Fitting a nanobody to a helical face of an Actinomycetes competence protein

The chemical problem on this competence protein from Actinomycetes was a helical surface on which small nonpolar side chains lay among acidic ones. Alanines offer little to grip, while carboxylates are costly to cover unless they receive a polar partner. The effects on binding described here, like the structures, were computed rather than measured and may be mistaken.

Target sequence: MTHLSEALAHTADAAEALTVDLVDAVTTRGWRVATAESLTGGNVATVLSAAPGATSWFVGSVVSYSPEVKFGLLDVPRGPVVSAECAAQMARRTGELLGAELALALTGVGGPAPDEGEPAGTVWFAVAHPDGVRTVREVFDGDPPQVLTTAVARGLEILTAVAAHGPDAPVGHT

Starting nanobody: DVQLQESGGGLVQAGGSLRLSCAASGSIDSFALMGWWRQAPGKEREFVARILGSGSTYLADSVKGRFTISIDSAENTLALQMNRLKPEDTAVYYCFAAGFDAYWGQGTQVTVSS

Predicted structure:
């Protein structure tokens, strides 16, 4: 009992801290949010579902972990999946499928080995927005669990910036 | 396992300042999220401020303009600078860090006298 209650409280606290400004941006506009995940394996969706008021704005997620799910379900052209094009298509198609004005996609190399000629820690983000699609490339340090958690936090930050200010919003660099 | 240890709490008069620090046993740069929560007597724990690995900060409305959150990578510490303190700021302040796992400190008491 105590273990379960403490775990849920920690998850809710982290989700609140990560989403406070996103929630303001999307609820002010009446927008819905979807996600398309690969390396993060549903962890972005877990954070969003625990955020305050999520039932009113978070519609769901596609976890396209395998390339075949990207090619088939999300209509990504066959080829490399660690790319701006793949991330953008994941975001756009997921938004269409789930009926969301905003969709965040993540695809990358969790490590420890490189993949597709990209160093370990490479993550492409995309945010589909009514006014366009924004892509961002980051290369994170650390082992695979660190890359995963950093990618979750960074993806939410990019999503928030685009939600608040449009696809050309400054998002900084890590 | 990472250990978080807060310091810098104490008694201060209204209008005064305190700086809280949170030392981590592991590299503080490995966390995607760090922050401060507080709990006043008889109340639920509430969010105060957080900083992301990118350096992006967010502060609760009740403390905006008075508190500042920062990371000192060289000292491997998270800090909360608290200015223009009010009696309503009296609480136990907790350091929080999350990467793959999440960790809480033991808390430090801040008491603001009128």

Residues are numbered sequentially along each chain, without an antibody numbering scheme. Mutations always refer to the binder, and each step was compared with the parent sequence, meaning the best design up to that point.

In the starting model, the binder's L33, W37, F47 and F96 covered the target's patch of D13, A14 and A17. From CDR2, R50 paired with target D21, while S54 and S56 hydrogen-bonded to target E157. In CDR3, F100 rested against target P145 and T149.

Following G99->H + A102->Y, predicted binding was greatly reduced. In CDR3, G99 had grazed target T149 and A102 had lain against target H10. The variant could not be placed reliably on the target. Two rings may have been too bulky here, but their effects could not be separated.

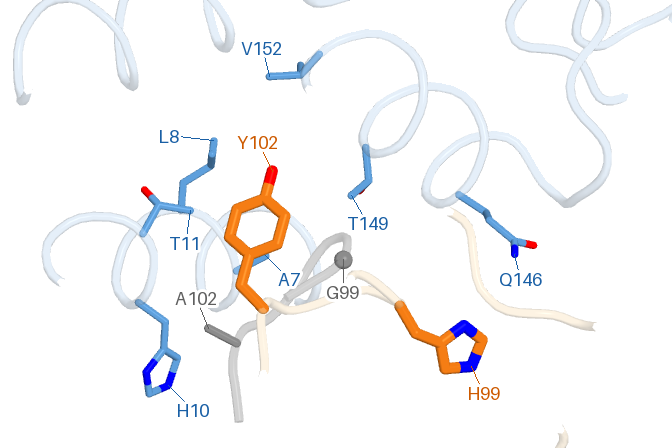
G99->H + A102->Y near target H10, Q146 and T149, with old side chains gray, new ones orange and target residues blue. Only one of the repeated predictions is pictured each time, with dashes for its possible hydrogen bonds; the description keeps to bonds found in a majority of the models.

The binder carrying F100->P outperformed the parent sequence in predicted binding. This CDR3 residue kept its contact with target P145 and exchanged T149 for Q146. Elsewhere, binder Y58 gained a hydrogen bond to target D24, while W104 lost hold of target H10. Proline restricts its own backbone, so it may have held the loop in shape while supplying a compact nonpolar surface. The mutation was carried forward.

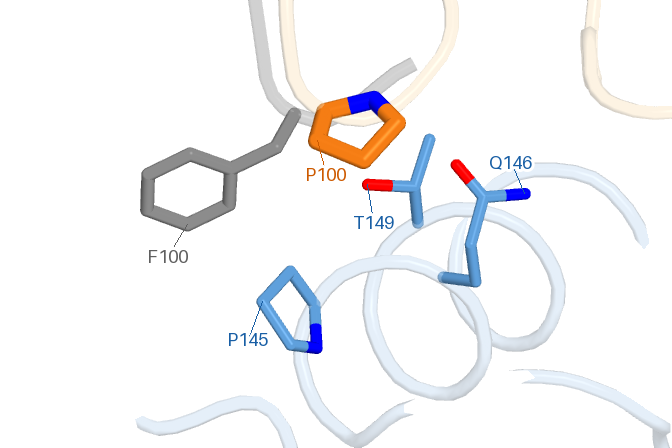
F100->P beside target P145, Q146 and T149.

The S30->T + G99->S variant was predicted to bind much less tightly than the parent sequence. The backbone of S30, in CDR1, had hydrogen-bonded to target Q146, but threonine made no lasting contact. S99 only brushed target T149, as glycine had, and binder P100 slipped off target P145. Even small additions seemed to disturb these loops, though neither mutation was isolated.

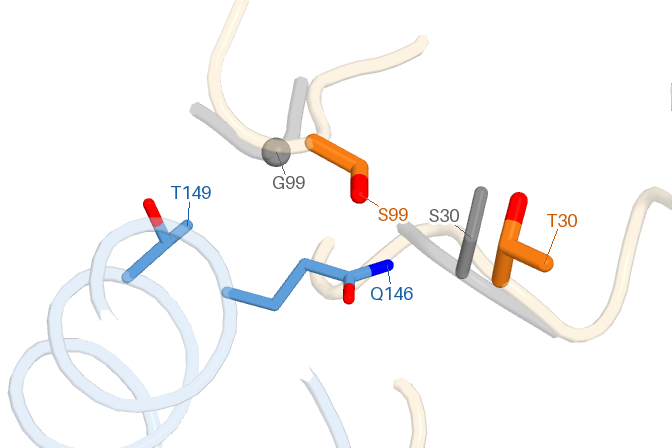
S30->T + G99->S near target Q146 and T149.

Introduced into the parent sequence, P100->S was a predicted setback for binding. Proline's packing against target P145 and Q146 gave way to a faint touch on target A7. Serine is small, polar and more flexible, and probably supplied neither the ring's surface nor its restraint.

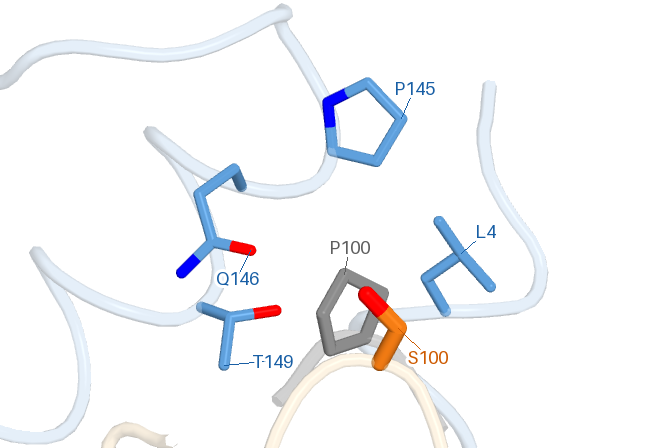
P100->S with target L4, P145, Q146 and T149.

The P100->L mutant looked like a move backward in the predictions. Leucine just reached target T149 and did not reproduce the packing on P145 and Q146. Since phenylalanine, serine and leucine had all fared worse than proline, shape appeared to matter more here than hydrophobicity alone.

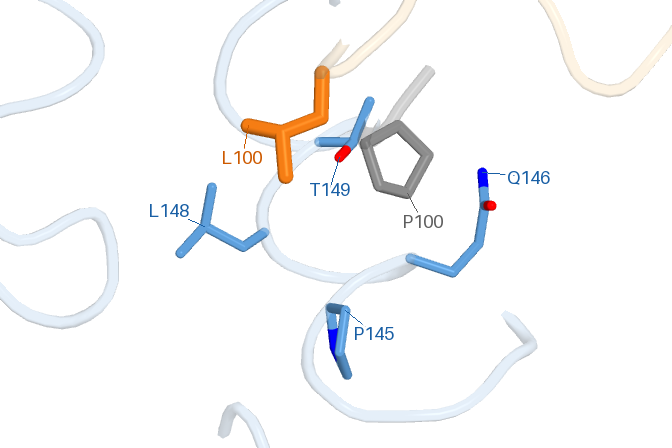
P100->L with target P145, Q146, L148 and T149.

The computed verdict on G99->P was a large loss of binding. Position 99 still skimmed target T149, and binder F96 gained contact with target D13, but neighboring P100 lost both P145 and Q146. Glycine permits backbone angles that proline cannot adopt, and the loop may have needed them to present P100.

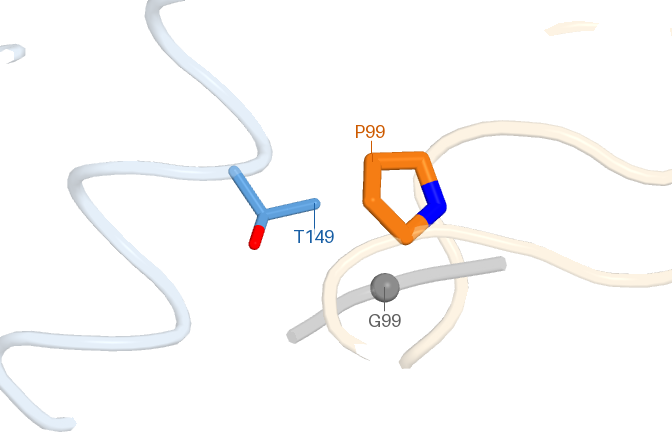
G99->P next to target T149.

Following S56->N + F96->M, predicted binding was enhanced. In the parent sequence, S56 of CDR2 made only a marginal contact with target E157, whereas asparagine packed against it. In CDR3, methionine took over phenylalanine's contact with target A14. A longer polar group may have suited the glutamate, and a flexible chain the alanine, but the credit belonged to the pair. Both mutations entered the parent sequence alongside P100.

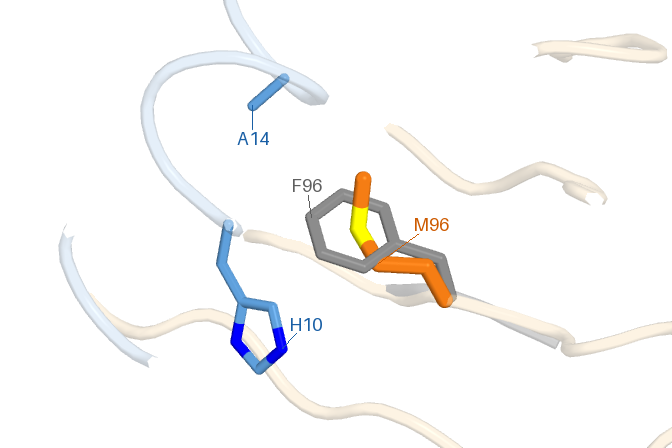
F96->M beside target H10 and A14.

The binder carrying N56->L + P100->M fell far short of the parent sequence in modelled binding. Leucine still lay against target E157, but it had no group able to hydrogen-bond to a carboxylate. Methionine settled on target T149 in place of P145 and Q146. Either change could have contributed.

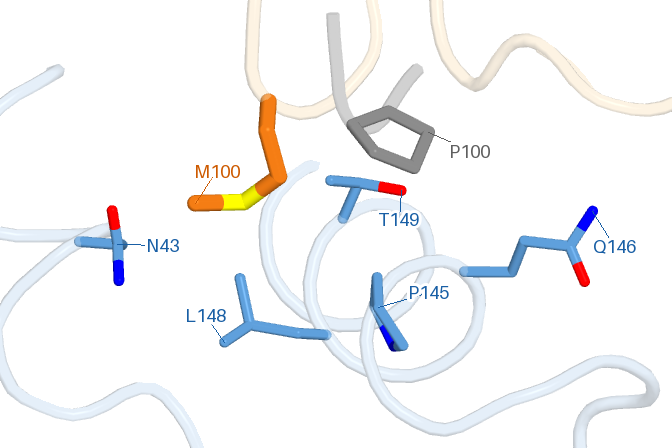
P100->M among target N43, P145, Q146, L148 and T149.

The S30->A + N56->I variant was expected to bind far more weakly than the parent sequence. The original residues had supplied a backbone hydrogen bond to target Q146 and packing on target E157. Both replacements removed a polar side chain, but with no dependable model of the complex, the fate of those contacts was unknown.

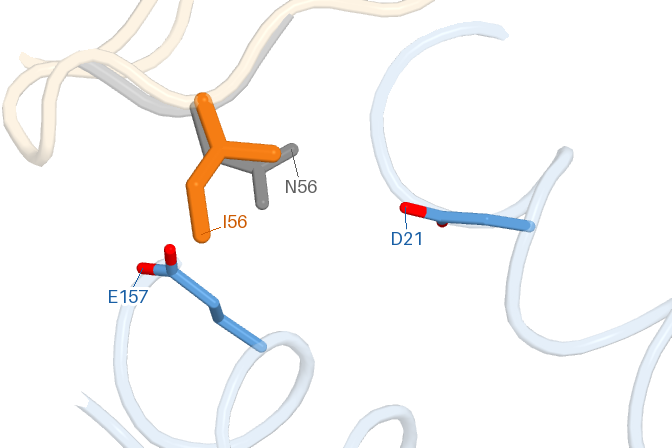
N56->I near target D21 and E157, with the variant laid onto the earlier design's pose.

Placed in CDR2, S54->P + Y58->K was a major setback for computed binding. Proline lacked the hydroxyl of S54, and the hydrogen bond from this position to target E157 disappeared. Lysine kept tyrosine's packing on target V20 and D21 and formed a salt bridge with D21, but gave up the bond to D24. Meanwhile binder R50 lost its own bridge to D21, L52 moved from target E157 to L18, and N56 gained a hydrogen bond to E157. The new ion pair thus seemed merely to replace an existing one.

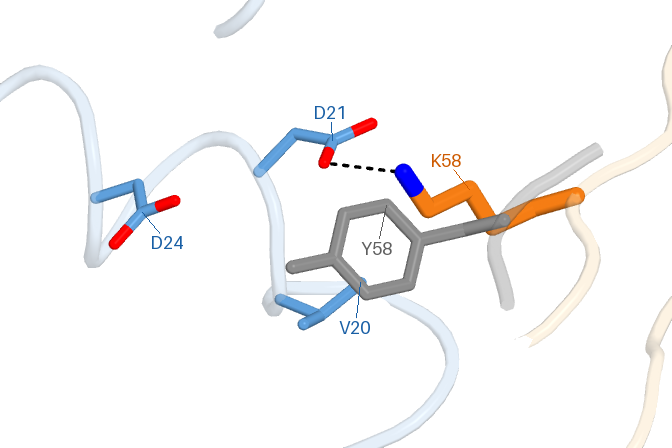
Y58->K beside target V20, D21 and D24.

The A32->S mutant looked considerably worse for predicted binding. This CDR1 alanine had lightly touched target T149, T150 and A153, and the serine variant yielded no trustworthy arrangement of the complex. Such light contacts did not explain so large an effect, although a hydroxyl can be costly in a close space where it finds no partner.

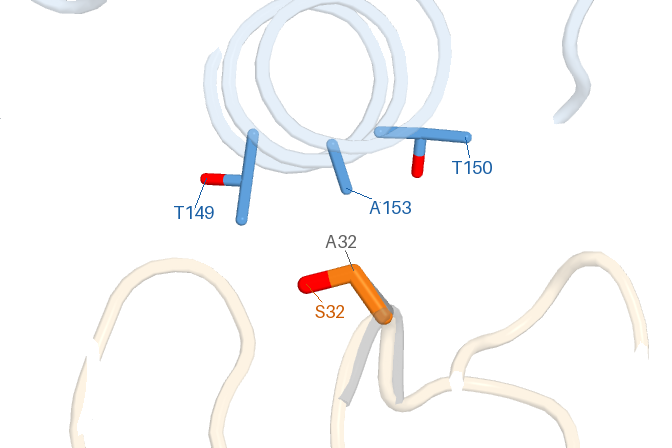
A32->S near target T149, T150 and A153, with the variant laid onto the earlier design's pose.

For S54->N + A102->R, the prediction was a large loss of binding. S54 had hydrogen-bonded to target E157, while A102 by now had no consistent contact. The variant docked differently, with N54 glancing off target E16 and P52. R102 lay against the target's G30 and bonded to its backbone, but also approached the like charge of the target's R32. These contacts belonged to another binding mode and said little about either mutation at the original site.

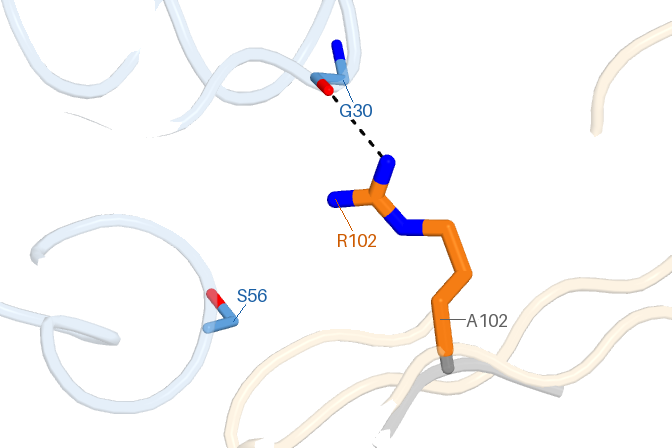
A102->R with the target's G30 and S56, the old binder laid onto the new pose.

Following L33->M + N56->R, predicted binding dropped sharply. L33 of CDR1 had covered target A14, A17 and L18, and N56 had rested on target E157. Arginine might seem a natural partner for glutamate, but no convincing complex emerged to show such a pairing or to reveal which mutation did the harm.

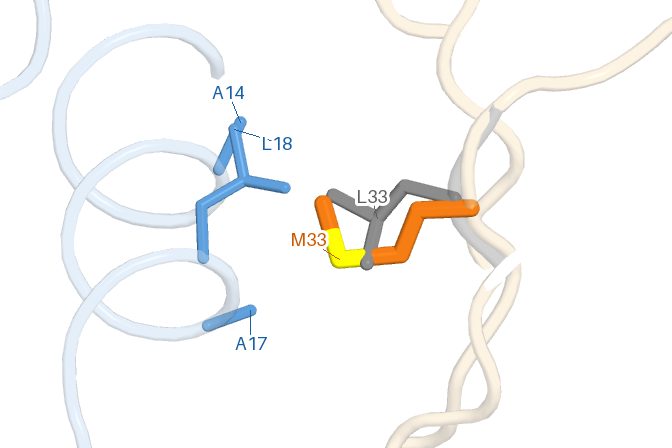
L33->M near target A14, A17 and L18, with the variant laid onto the earlier design's pose.

Carrying G99->V + P100->L, the binder performed far below the parent sequence in computed binding. Valine packed on target T149 more fully than glycine had, leucine met target N43 and T149, and binder N56 gained a hydrogen bond to target E157. The contacts of position 100 with target P145 and Q146 were gone, however. Every variant replacing G99 had fared badly, consistent with a need for glycine's small size or backbone freedom.

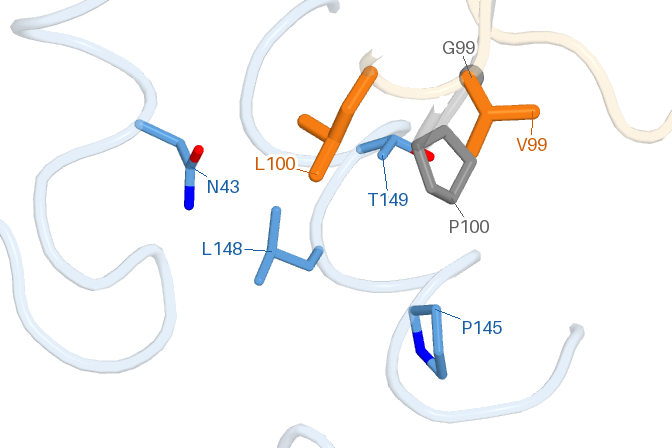
G99->V + P100->L among target N43, P145, L148 and T149, with the old binder laid onto the new pose.

The variant with N56->I alone was predicted to bind much less tightly than the parent sequence. Asparagine had packed on target E157, whereas the isoleucine variant found no reliable placement. This mutation was therefore sufficient for a large loss, and the earlier result with S30->A could not be blamed on the alanine. A branched hydrocarbon was plausibly a poor neighbor for the carboxylate, or a poor fit for the loop.

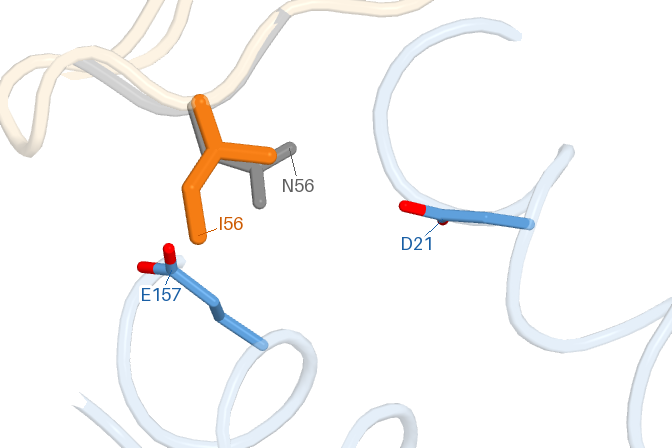
N56->I beside target D21 and E157, with the variant laid onto the earlier design's pose.

Introduced into the parent sequence that now held N56 and M96, P100->S was a setback for predicted binding. Serine only grazed target P145 and T149, where proline had sat against P145 and Q146. The preference for proline thus held in both backgrounds.

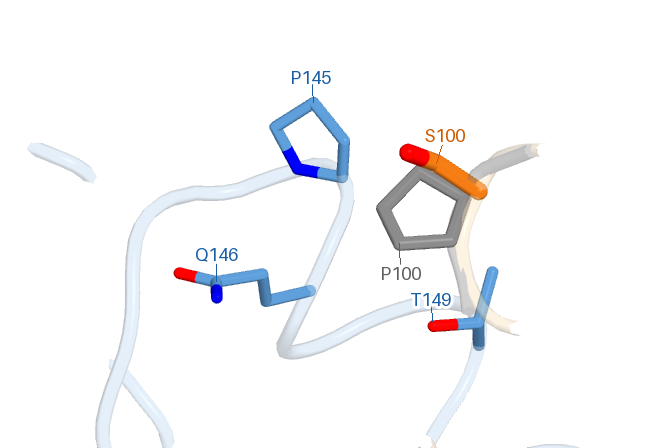
P100->S beside target P145, Q146 and T149.

The R50->Y mutant looked like a long stride backward in the modelling. Tyrosine preserved this CDR2 residue's packing on target A17 and its hydrogen bond to the A17 backbone, and it also reached L18. Being neutral, it could not keep the salt bridge with target D21. Binder L33 also lost target A14 and A17, and W37 lost A17. New contacts from binder A32 to target T150 and from N56 to target E157 evidently did not compensate for the missing charge and looser central packing.

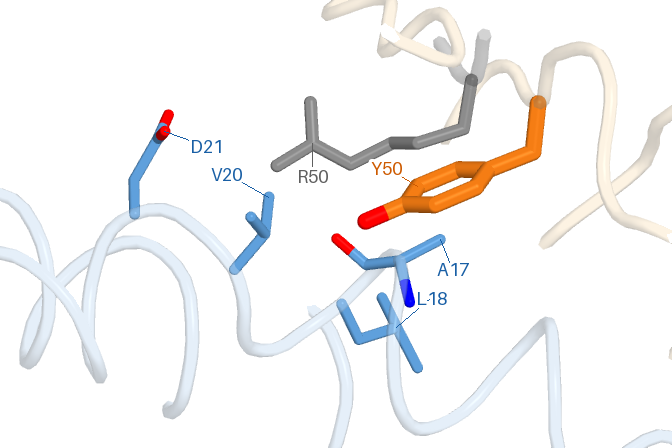
R50->Y among target A17, L18, V20 and D21.

The predicted result for S30->I + L52->Q was a loss of binding. I30 packed on target Q146 in place of the backbone hydrogen bond. In CDR2, leucine's packing on target E157 gave way to glutamine's weak touches on L18, A153 and E157. Binder N56 and Y58 gained hydrogen bonds to E157, and S54 met target R154, but L33 left target A14 and A17 and R50 lost its bridge to D21. The pair appeared to trade central contacts for less useful peripheral ones.

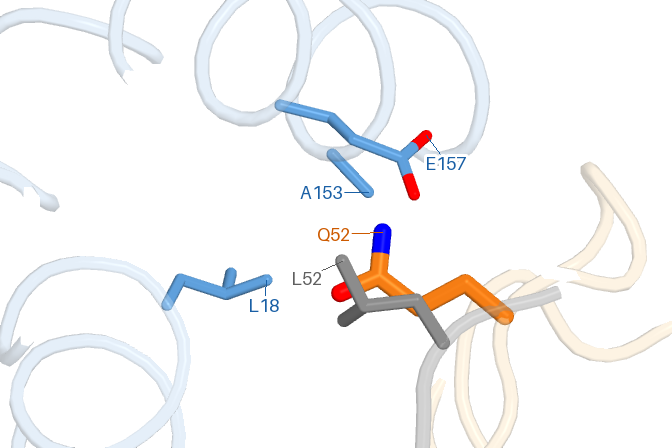
L52->Q near target L18, A153 and E157.

The best design overall carried S56->N + F96->M + F100->P. It was predicted to bind far better than the starting nanobody, and its interface was modelled with confidence.

Final nanobody: DVQLQESGGGLVQAGGSLRLSCAASGSIDSFALMGWWRQAPGKEREFVARILGSGNTYLADSVKGRFTISIDSAENTLALQMNRLKPEDTAVYYCMAAGPDAYWGQGTQVTVSS

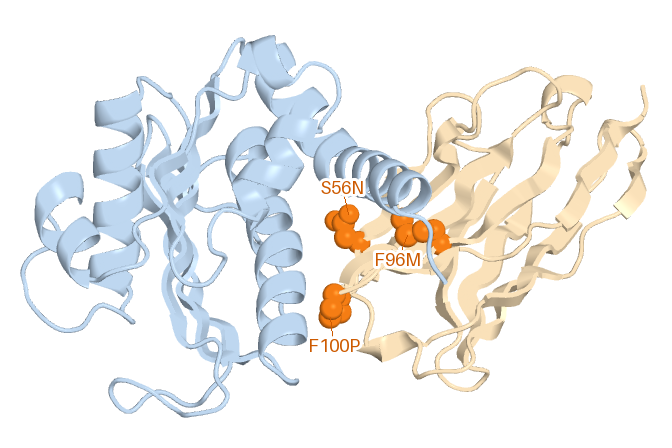
The whole final complex, with the target pale blue, the binder pale orange and side chains that differ from the start as orange spheres.

The predictions favored a binder that covered target A14, A17 and L18 with nonpolar side chains, supplied here by L33, W37, F47 and M96, and met the surrounding acids with charged or polar partners. Binder R50 paired with target D21, framework R45 with D13, and Y58 hydrogen-bonded to D24. At target E157, the preferred arrangement was the hydroxyl of binder S54, flanked by L52 and the small amide of N56. Near target P145 and Q146, it was glycine followed by proline at binder positions 99 and 100, with the backbone of S30 bonded to Q146.

The changes to avoid, as far as the predictions showed, were replacing G99 or P100, putting a hydroxyl at position 32 or isoleucine at 56, and exchanging the charge of R50 for an aromatic ring. Extra contacts did not pay when they came at the expense of the alanine patch, the R50 salt bridge or the seating of the proline.